Substitutions in a nanobody modelled against a Bacillales tetratricopeptide repeat protein

Target sequence: MSVDQNLLGKVLEKEGKIDEAILLYEENVEKGFDGSFPYDRLSIIYRKQGKFADEIRILEKAISVFEKVNKQRPDRDPKLHQYKKRLEKAKKLME

Starting nanobody (VHH) sequence: EVQLVESGGGLVQAGGSLRLSCVASGIGADLGLVAWYRQPPGNERDWVATIYKDIVVYADSVKGRFTVSRDNAKNTLYLQMNSLEPEDTATYYCWDITRKIWGQGTLVTVSS

Predicted structure:
Amino acid sequence: MSVDQNLLGKVLEKEGKIDEAILLYEENVEKGFDGSFPYDRLSIIYRKQGKFADEIRILEKAISVFEKVNKQRPDRDPKLHQYKKRLEKAKKLME
Amino acid sequence: EVQLVESGGGLVQAGGSLRLSCVASGIGADLGLVAWYRQPPGNERDWVATIYKDIVVYADSVKGRFTVSRDNAKNTLYLQMNSLEPEDTATYYCWDITRKIWGQGTLVTVSS
């Protein structure tokens, strides 16, 4: 897992190579990256593509990861709240 | 059809160095967005490094020890591995991310 691989994903998005960016972000997500960036980017990408099942999967993984990070980390609780709210909306849209 | 072939693996003592090659061949072959992976015996493949244009990103476990370079005229990527440790023992693969093509791998064994 690497912050640098997330940054390369950002470069790929900027150049319109969205499928390649997804592949890099998904690897960090699979390994349980403990920052918000790949979860934020993938959930936005999948929402724009109408891939609500994939958005839900990413949001559920993000929630699982952020529930386990240090409770004193400043972004933990705001991100958990944000992800849970987005998850509920995504489930309604999939119906 | 594009193919990737790794080479340069072998047995090396801990602290030693080894250079791997990944050659792309076939009509339209290039090495645009490529990664090195490794599979330790009995384990899953682990990401090692990714190269895109002149940008290289590395896994934390290999930073400062491994270097990726390319020779575009030969459609070849290199993985220079220095300060090798026994846990670097693995089969090393190159992966064309865009084409979703794996090479067949080259075995690196690092002995103590």
């Amino acid at each position: 897992m690497s912050v640098d691989q997330n940054l390369l994903g950002k470069v790929l998005e900027k150049e319109g190579k969205i499928d390649e960016a997804i592949l890099l972000y998904e690897e960090n997500v699979e390994k349980g990256f403990d920052g918000s960036f790949p979860y934020d980017r993938l959930s936005i990408i999948y929402r724009k593509q109408g891939k609500f099942a994939d958005e839900i999967r990413i949001l559920e993984k993000a929630i699982s990861v952020f529930e386990k990070v240090n409770k004193q980390r400043p972004d933990r609780d705001p991100k958990l709240h944000q992800y849970k709210k987005r998850l509920e909306k995504a489930k309604k849209l999939m119906e | 059809e594009v193919q990737l072939v790794e080479s340069g693996g072998g047995l090396v003592q801990a602290g030693g160095s080894l250079r791997l090659s990944c050659v792309a061949s076939g009509i339209g072959a290039d090495l645009g967005l490529v990664a090195w992976y490794r599979q330790p015996p009995g384990n899953e493949r682990d990401w090692v490094a990714t190269i895109y244009k002149d940008i290289v990103v590395y896994a934390d476990s290999v930073k400062g020890r491994f270097t990726v370079s390319r020779d575009n005229a030969k459609n070849t990527l290199y993985l220079q591995m220095n300060s090798l440790e026994p846990e670097d023992t693995a089969t090393y693969y190159c992966w064309d991310i865009t084409r979703k093509i794996w090479g067949q791998g080259t075995l690196v064994t690092v002995s103590s």

The site is a mostly helical surface near the target's N terminus. Its nonpolar residues L8, V11, L12, L23 and L24 lie among the polar S2, D4, Q5, E15, K17, E20, E27 and E30. Every structure and outcome here is computed, and none comes from a binding experiment. Nanobody positions are numbered sequentially, without an antibody scheme.

At the outset, L33 in the nanobody's CDR1 rests against target L12 and E20. CDR2 covers the stretch from target D4 to K17, while CDR3 reaches target E20 and L23. In the framework, Y37 hydrogen-bonds to target E27, W47 to target Q5, and K63 forms a salt bridge with target D4. Each design is made from, and compared with, the best so far, called the incumbent. Substitutions are always in the nanobody.

The first design combines G to E at position 32, I to R at position 55 and I to L at position 97. Computed binding goes up. In CDR1, E32 grazes the oppositely charged target K17, where glycine had no steady contact. In CDR2, R55 trades the isoleucine's packing against target V11 for light contact with L8 and V11. In CDR3, the differently branched L97 settles against target L24 instead of L23. No one substitution can be credited, and all three pass into the new incumbent.

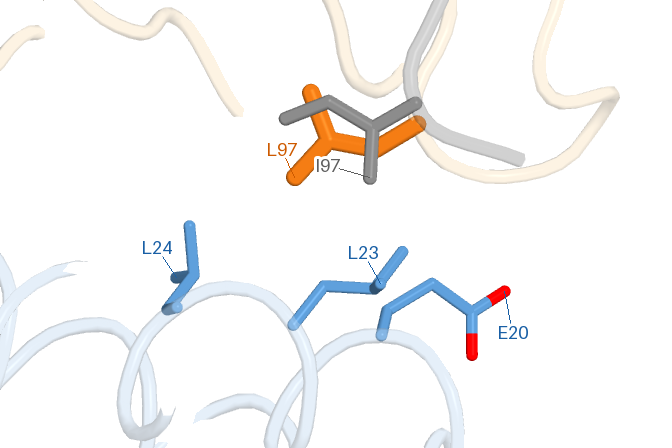
I to L at position 97 near target E20, L23 and L24, with the old side chain gray, the new one orange and target residues blue. Only one of the repeated predictions is pictured each time, with dashes for its possible hydrogen bonds; a bond that most other predictions lack is treated as absent in the text.

Next come R to I at position 55, V to I at position 57 and T to K at position 98. Predicted binding is essentially unchanged, so the incumbent stays. I55 skims target L8 and V11 as arginine did. In CDR2, I57 reaches target D4, Q5 and L8, where the incumbent's valine meets only D4. However, K98 makes only glancing contact with target E20 in place of the threonine's hydrogen bond, and nanobody W47 loses its hydrogen bond to target Q5. Gains and losses may cancel.

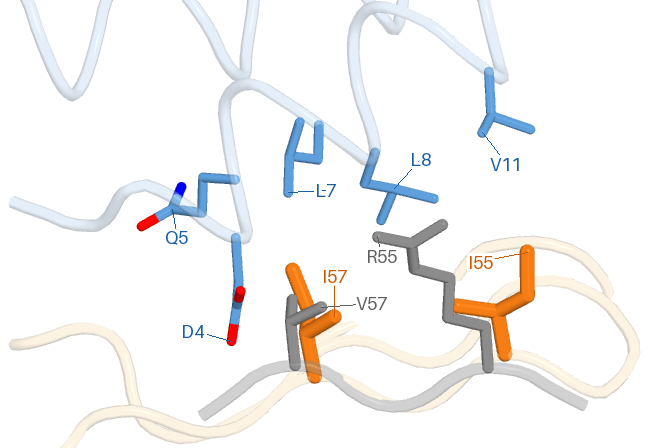
V to I at position 57 and R to I at position 55, with target D4, Q5, L8 and V11.

R to S at position 55, made alone, is predicted to be deleterious. Arginine lightly contacts target L8 and V11, whereas serine has no steady partner. Serine is probably too short to cover this nonpolar patch, which suggests that even a marginal contact contributes.

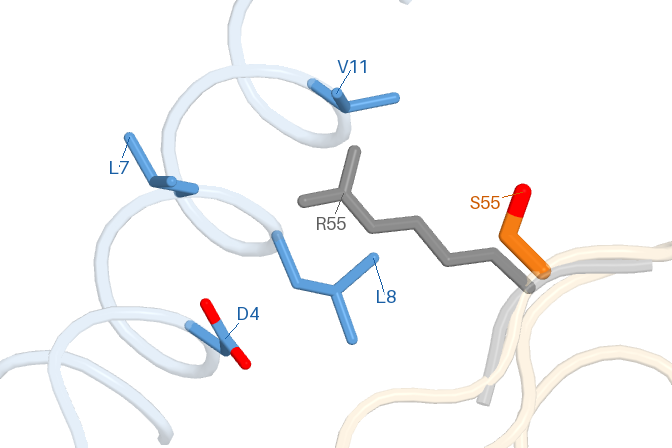
R to S at position 55, beside target L8 and V11.

The combination of L to I at position 33, V to M at position 57 and T to N at position 98 is disfavored by the calculation. Each new residue keeps its predecessor's target partners: I33 lies against L12 and E20, M57 against D4, and N98 hydrogen-bonds to E20. Elsewhere, nanobody E32 gains a salt bridge to target K17, and W47 loses its hydrogen bond to target Q5. These contacts do not clearly explain the decline.

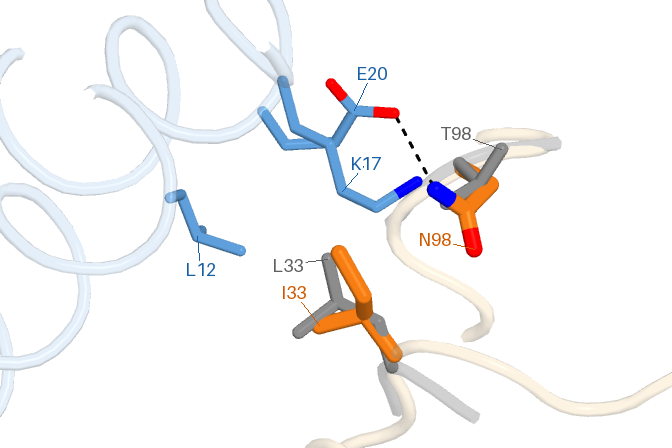
L to I at position 33 and T to N at position 98, with target L12, K17 and E20.

With T to P at position 50, computed binding goes down sharply. The CDR2 threonine hydrogen-bonds to target Q5 and rests against L8, but the proline variant cannot be placed reliably on the target. Proline has neither a hydroxyl nor a backbone NH, so it may both remove the polar contact and distort the strand leading into the CDR2 loop.

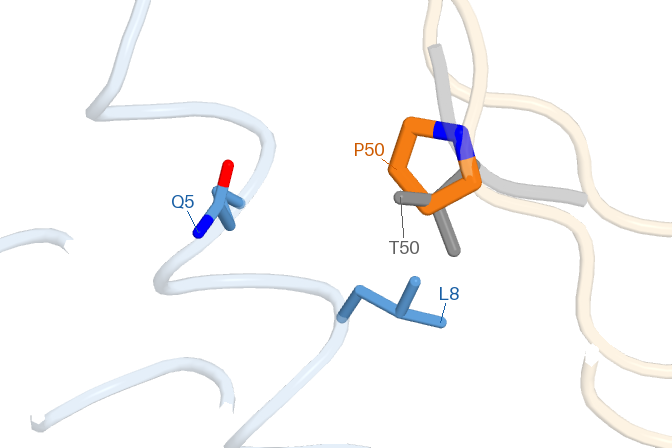
T to P at position 50, near target Q5 and L8.

Another design carries Y to G at position 52, K to R at position 53 and L to D at position 97. It is predicted to be about neutral and is not kept. In the incumbent, Y52 spreads over target L8, V11, L12, E15 and K17 and hydrogen-bonds to E15, while K53 forms a salt bridge with E15. The variant adopts a different pose: G52 only brushes target D4 and L8, R53 makes a backbone hydrogen bond with D4, and D97 loses the contact with L24. Because the arrangement differs, this result says little about what the original pose can spare.

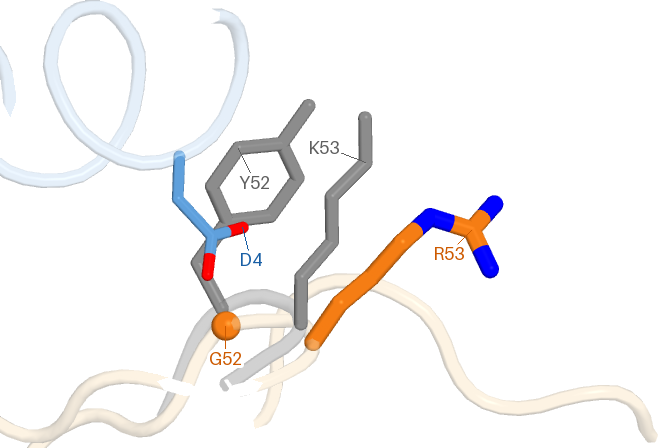
Y to G at position 52 and K to R at position 53 near target D4, with the old binder laid onto the new pose.

T to S at position 50 leaves predicted binding about the same, and threonine stays. Serine preserves the hydrogen bond to target Q5 but, lacking the methyl group, gives up the packing with L8. Together with the proline result, this suggests that a small hydroxyl-bearing residue with a normal backbone suffices here.

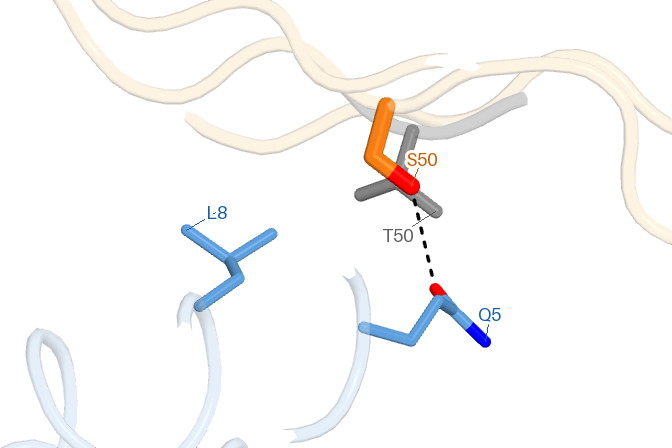
T to S at position 50, with target Q5 and L8.

For K to Y at position 100, in CDR3, predicted binding is reduced. Lysine only grazes target L23, while the tyrosine ring lies firmly against it, so the contacts do not account for the loss. One possibility is that the positive charge is useful near this acidic surface.

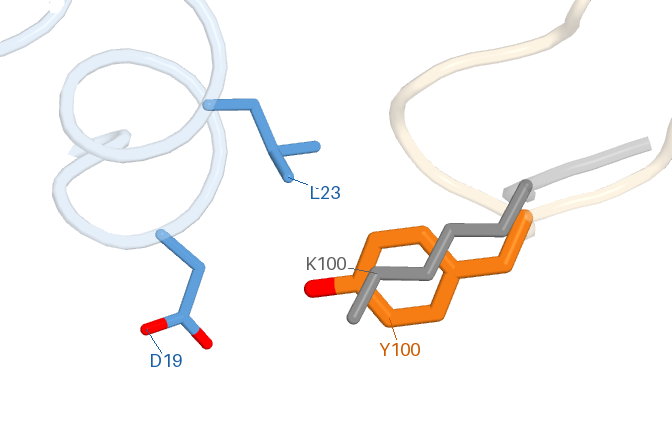
K to Y at position 100, near target D19 and L23.

E to D at position 32 is predicted to be neutral, and glutamate is retained. Both side chains make only slight contact with target K17. The charge is conserved, and the length of the acid appears to matter little at this edge of the site.

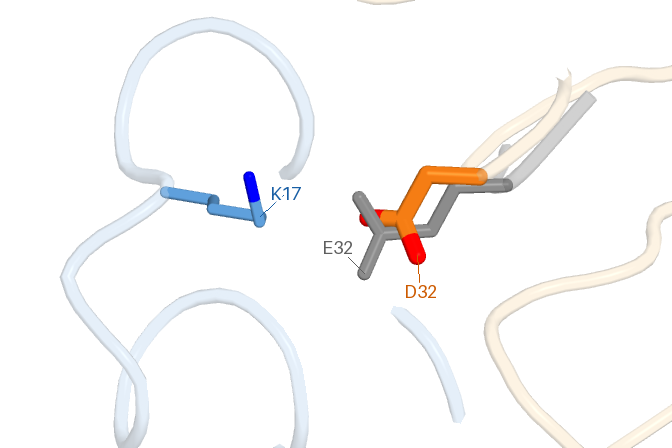
E to D at position 32, beside target K17.

When L to I at position 33, Y to R at position 52 and L to G at position 97 are combined, computed binding falls steeply. No reliable complex emerges, so there are no new contacts to read. The design alters the residue against target L12 and E20, replaces the ring spanning target L8 to K17, and removes the side chain against target L24. The blame cannot be divided among them.

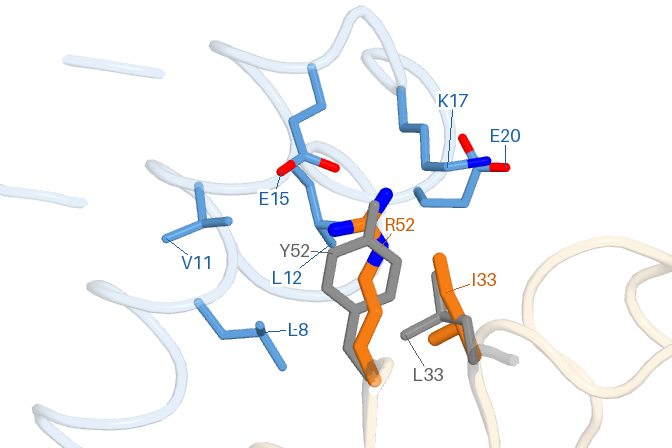
Y to R at position 52 and L to I at position 33, laid onto the earlier pose near target L8, L12, E15 and E20.

Y to R at position 52, K to H at position 53 and R to N at position 55 are together strongly disfavored by the calculation. The placement is again uncertain. All three lie in CDR2, where the original residues cover target L8 and V11 and engage E15. Histidine is usually uncharged and so a poor stand-in for a salt-bridging lysine, and asparagine is short and polar, although neither effect is isolated.

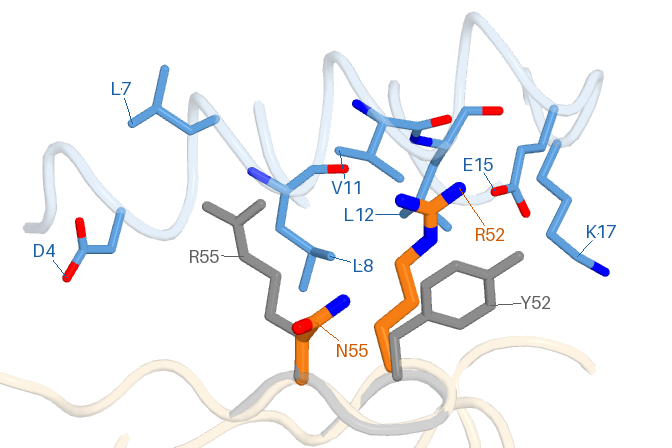
Y to R at position 52 and R to N at position 55, laid onto the earlier pose near target L8, V11 and E15.

R to L at position 55 makes no appreciable difference to predicted binding, and arginine remains. Leucine skims target L8 and V11 just as arginine does. Since serine fares worse, the position seems to need enough hydrocarbon to reach the helix, with the charge optional.

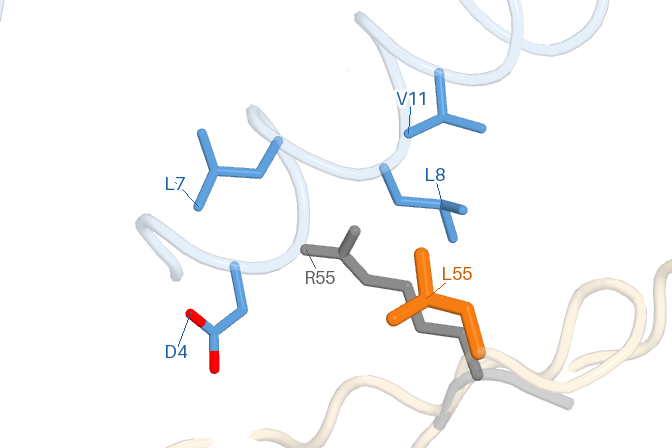
R to L at position 55, next to target L8 and V11.

Predicted binding is reduced by the set Y to V at position 52, R to G at position 55 and Y to D at position 58. V52 holds only target V11 and E15, without the hydrogen bond. G55 has no steady contact, and D58 loses the tyrosine's light touch on target S2. The pose shifts: nanobody W47 moves from target S2 and Q5 to D4 and L8, and E32 forms a salt bridge with target K17. These new contacts apparently fail to make up for the thinner CDR2 coverage.

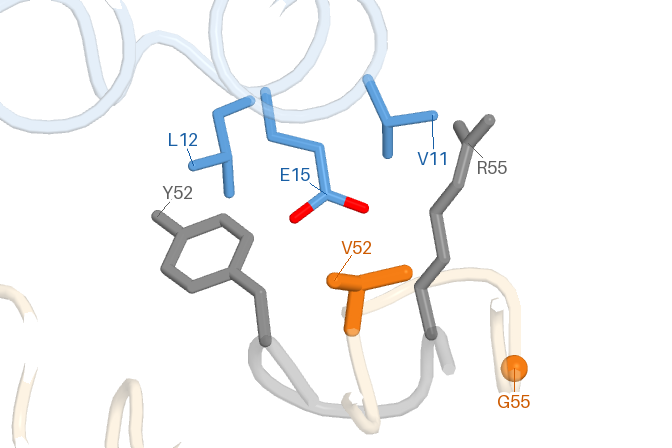
Y to V at position 52 and R to G at position 55 near target V11, L12 and E15, with the old binder laid onto the new pose.

A design with K to Y at position 53, V to L at position 57 and L to N at position 97 is predicted to be highly deleterious. It yields no dependable pose. It removes the charge paired with target E15, reshapes the residue beside target D4 and puts a polar amide where leucine met target L24. Any of these could contribute.

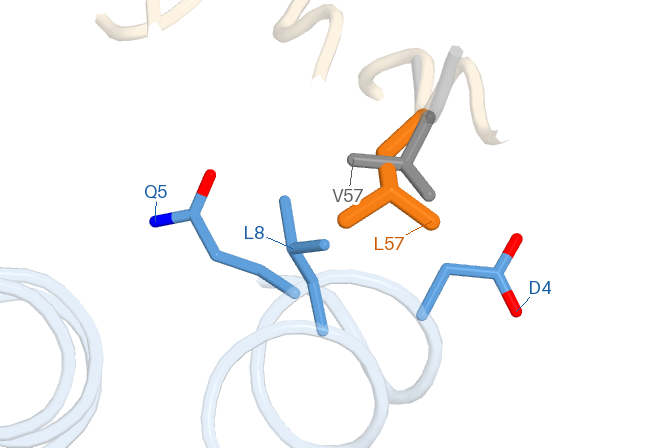
V to L at position 57, laid onto the earlier pose with target D4, Q5 and L8.

With L to S at position 33, Y to H at position 58 and L to N at position 97, predicted binding is greatly reduced. The nanobody's position on the target is left unresolved. Y58 had only brushed target S2, whereas the leucines lay against target L12, E20 and L24. Making both leucines polar is the more plausible cause, though it is not tested separately.

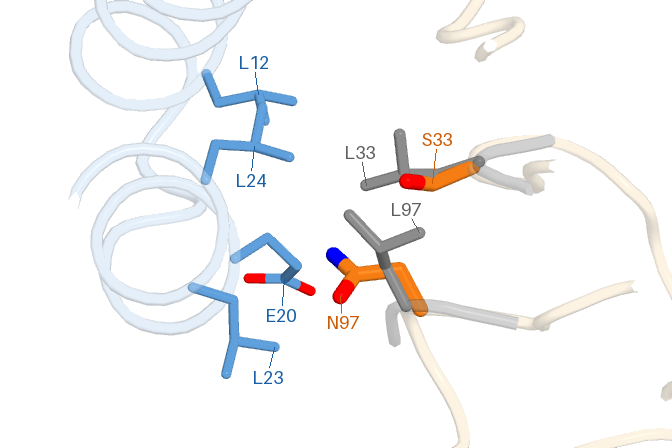
L to N at position 97 and L to S at position 33, laid onto the earlier pose near target L12, E20, L23 and L24.

Y to R at position 52, now on its own, sends computed binding far down. No trustworthy pose is found, so this substitution could by itself account for the losses in both earlier designs that contain it. Arginine might in principle pair with target E15, but its flexible, charged chain probably cannot replace a flat ring over L8, V11 and L12, and it would bring a like charge near K17.

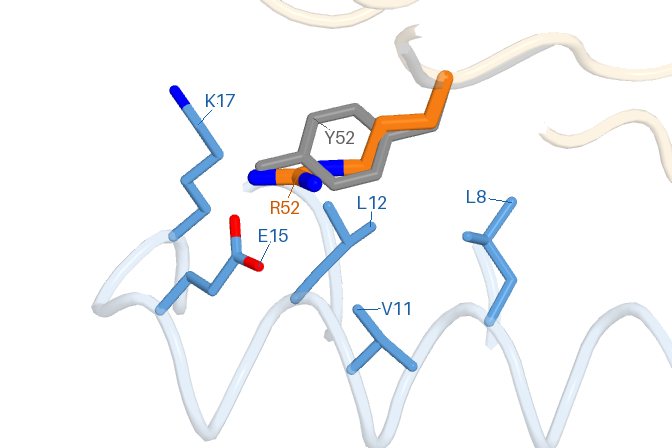
Y to R at position 52, laid onto the earlier pose with target L8, V11, L12, E15 and K17.

The single substitution V to I at position 57 is predicted to be beneficial. Valine meets only target D4, while isoleucine also lies against Q5 and L8. Its extra carbon probably fills space along the helix while preserving valine's branching next to the backbone. In the earlier neutral design containing I57, the accompanying substitutions may have masked this gain. This design becomes the incumbent.

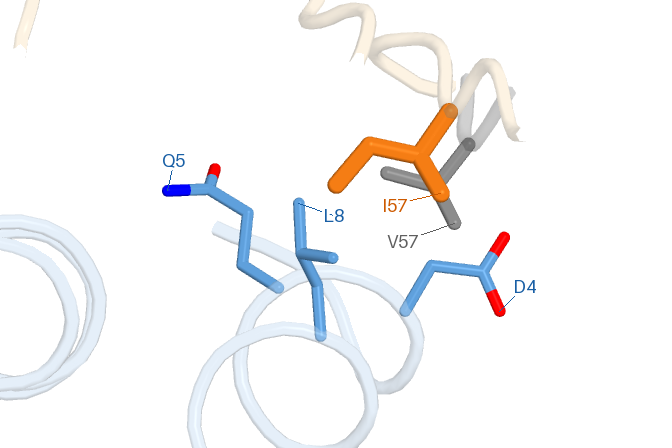
V to I at position 57, with target D4, Q5 and L8.

On that background, L to P at position 33, Y to F at position 52 and T to Y at position 98 are heavily disfavored by the calculation. The complex cannot be modelled with confidence. Phenylalanine keeps the ring but lacks the hydroxyl for target E15, proline may distort CDR1 beside target L12, and a bulky tyrosine replaces the small hydrogen-bond partner of target E20. Their separate effects are unknown.

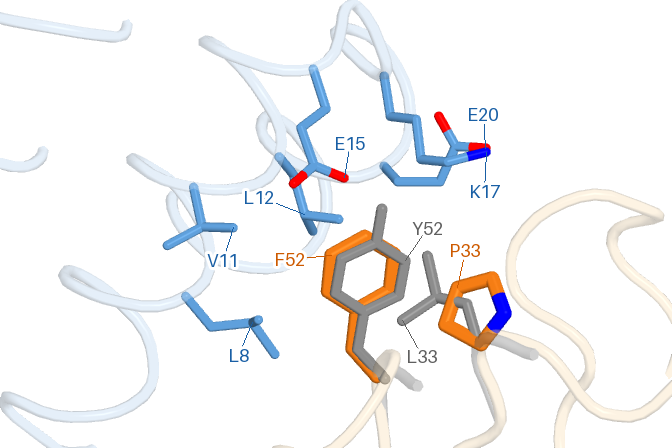
Y to F at position 52 and L to P at position 33, laid onto the earlier pose near target L8, L12, E15 and E20.

L to S at position 33, Y to M at position 52 and L to Y at position 97 jointly bring a large drop in computed binding. Here too the pose is undetermined. Serine offers little to target L12, methionine lacks the ring and hydroxyl that served target L8 through K17, and tyrosine may fit poorly against target L24. All three remain suspects, and the incumbent stands.

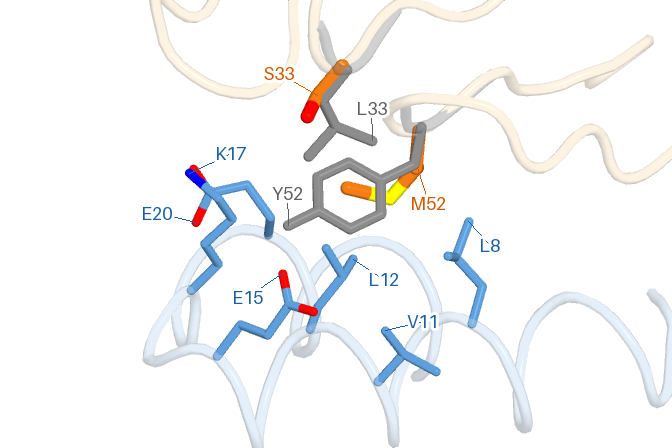
Y to M at position 52 and L to S at position 33, laid onto the earlier pose near target L8, L12, E15 and E20.

The best design overall carries E32, R55, I57 and L97. Its predicted binding is much improved over the start, and its interface is modelled with moderate confidence.

Final nanobody sequence: EVQLVESGGGLVQAGGSLRLSCVASGIGADLELVAWYRQPPGNERDWVATIYKDRVIYADSVKGRFTVSRDNAKNTLYLQMNSLEPEDTATYYCWDLTRKIWGQGTLVTVSS

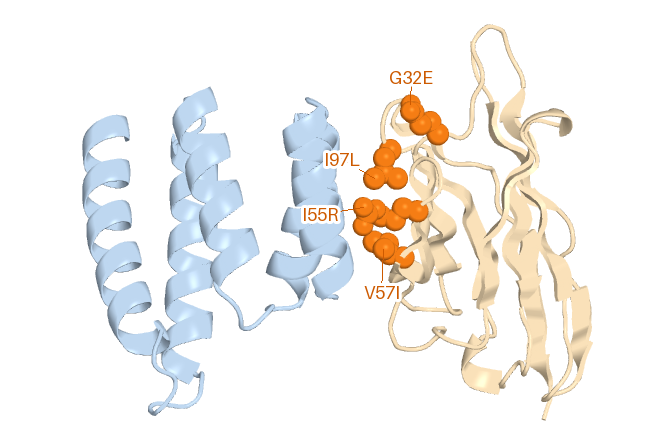
The whole final complex, with the target pale blue, the nanobody pale orange and the side chains that differ from the start as orange spheres.

For this target, the predictions favor nonpolar coverage of the helices, bordered by polar partners for the acidic residues. In this pose, nanobody position 52 is best left as tyrosine, covering target L8, V11 and L12 and hydrogen-bonding to E15. Isoleucine is favored at 57, against target D4, Q5 and L8. Position 55 suits a side chain large enough to reach L8 and V11, such as arginine or leucine, and position 50 accepts threonine or serine. Leucines at 33 and 97 cover target L12 and L24, although neither is tested alone.

Around this core, the final model pairs nanobody K53 with target E15, K63 with D4, T98 with E20 and Y37 with E27, while W47 rests against Q5. Either acid serves at position 32. Framework E44 sits near the like-charged target E30, a possible repulsion that remains untested. The predictions argue against proline at 50, arginine at 52, serine at 55 and tyrosine at 100, and generally against changing several of the main packing residues at once.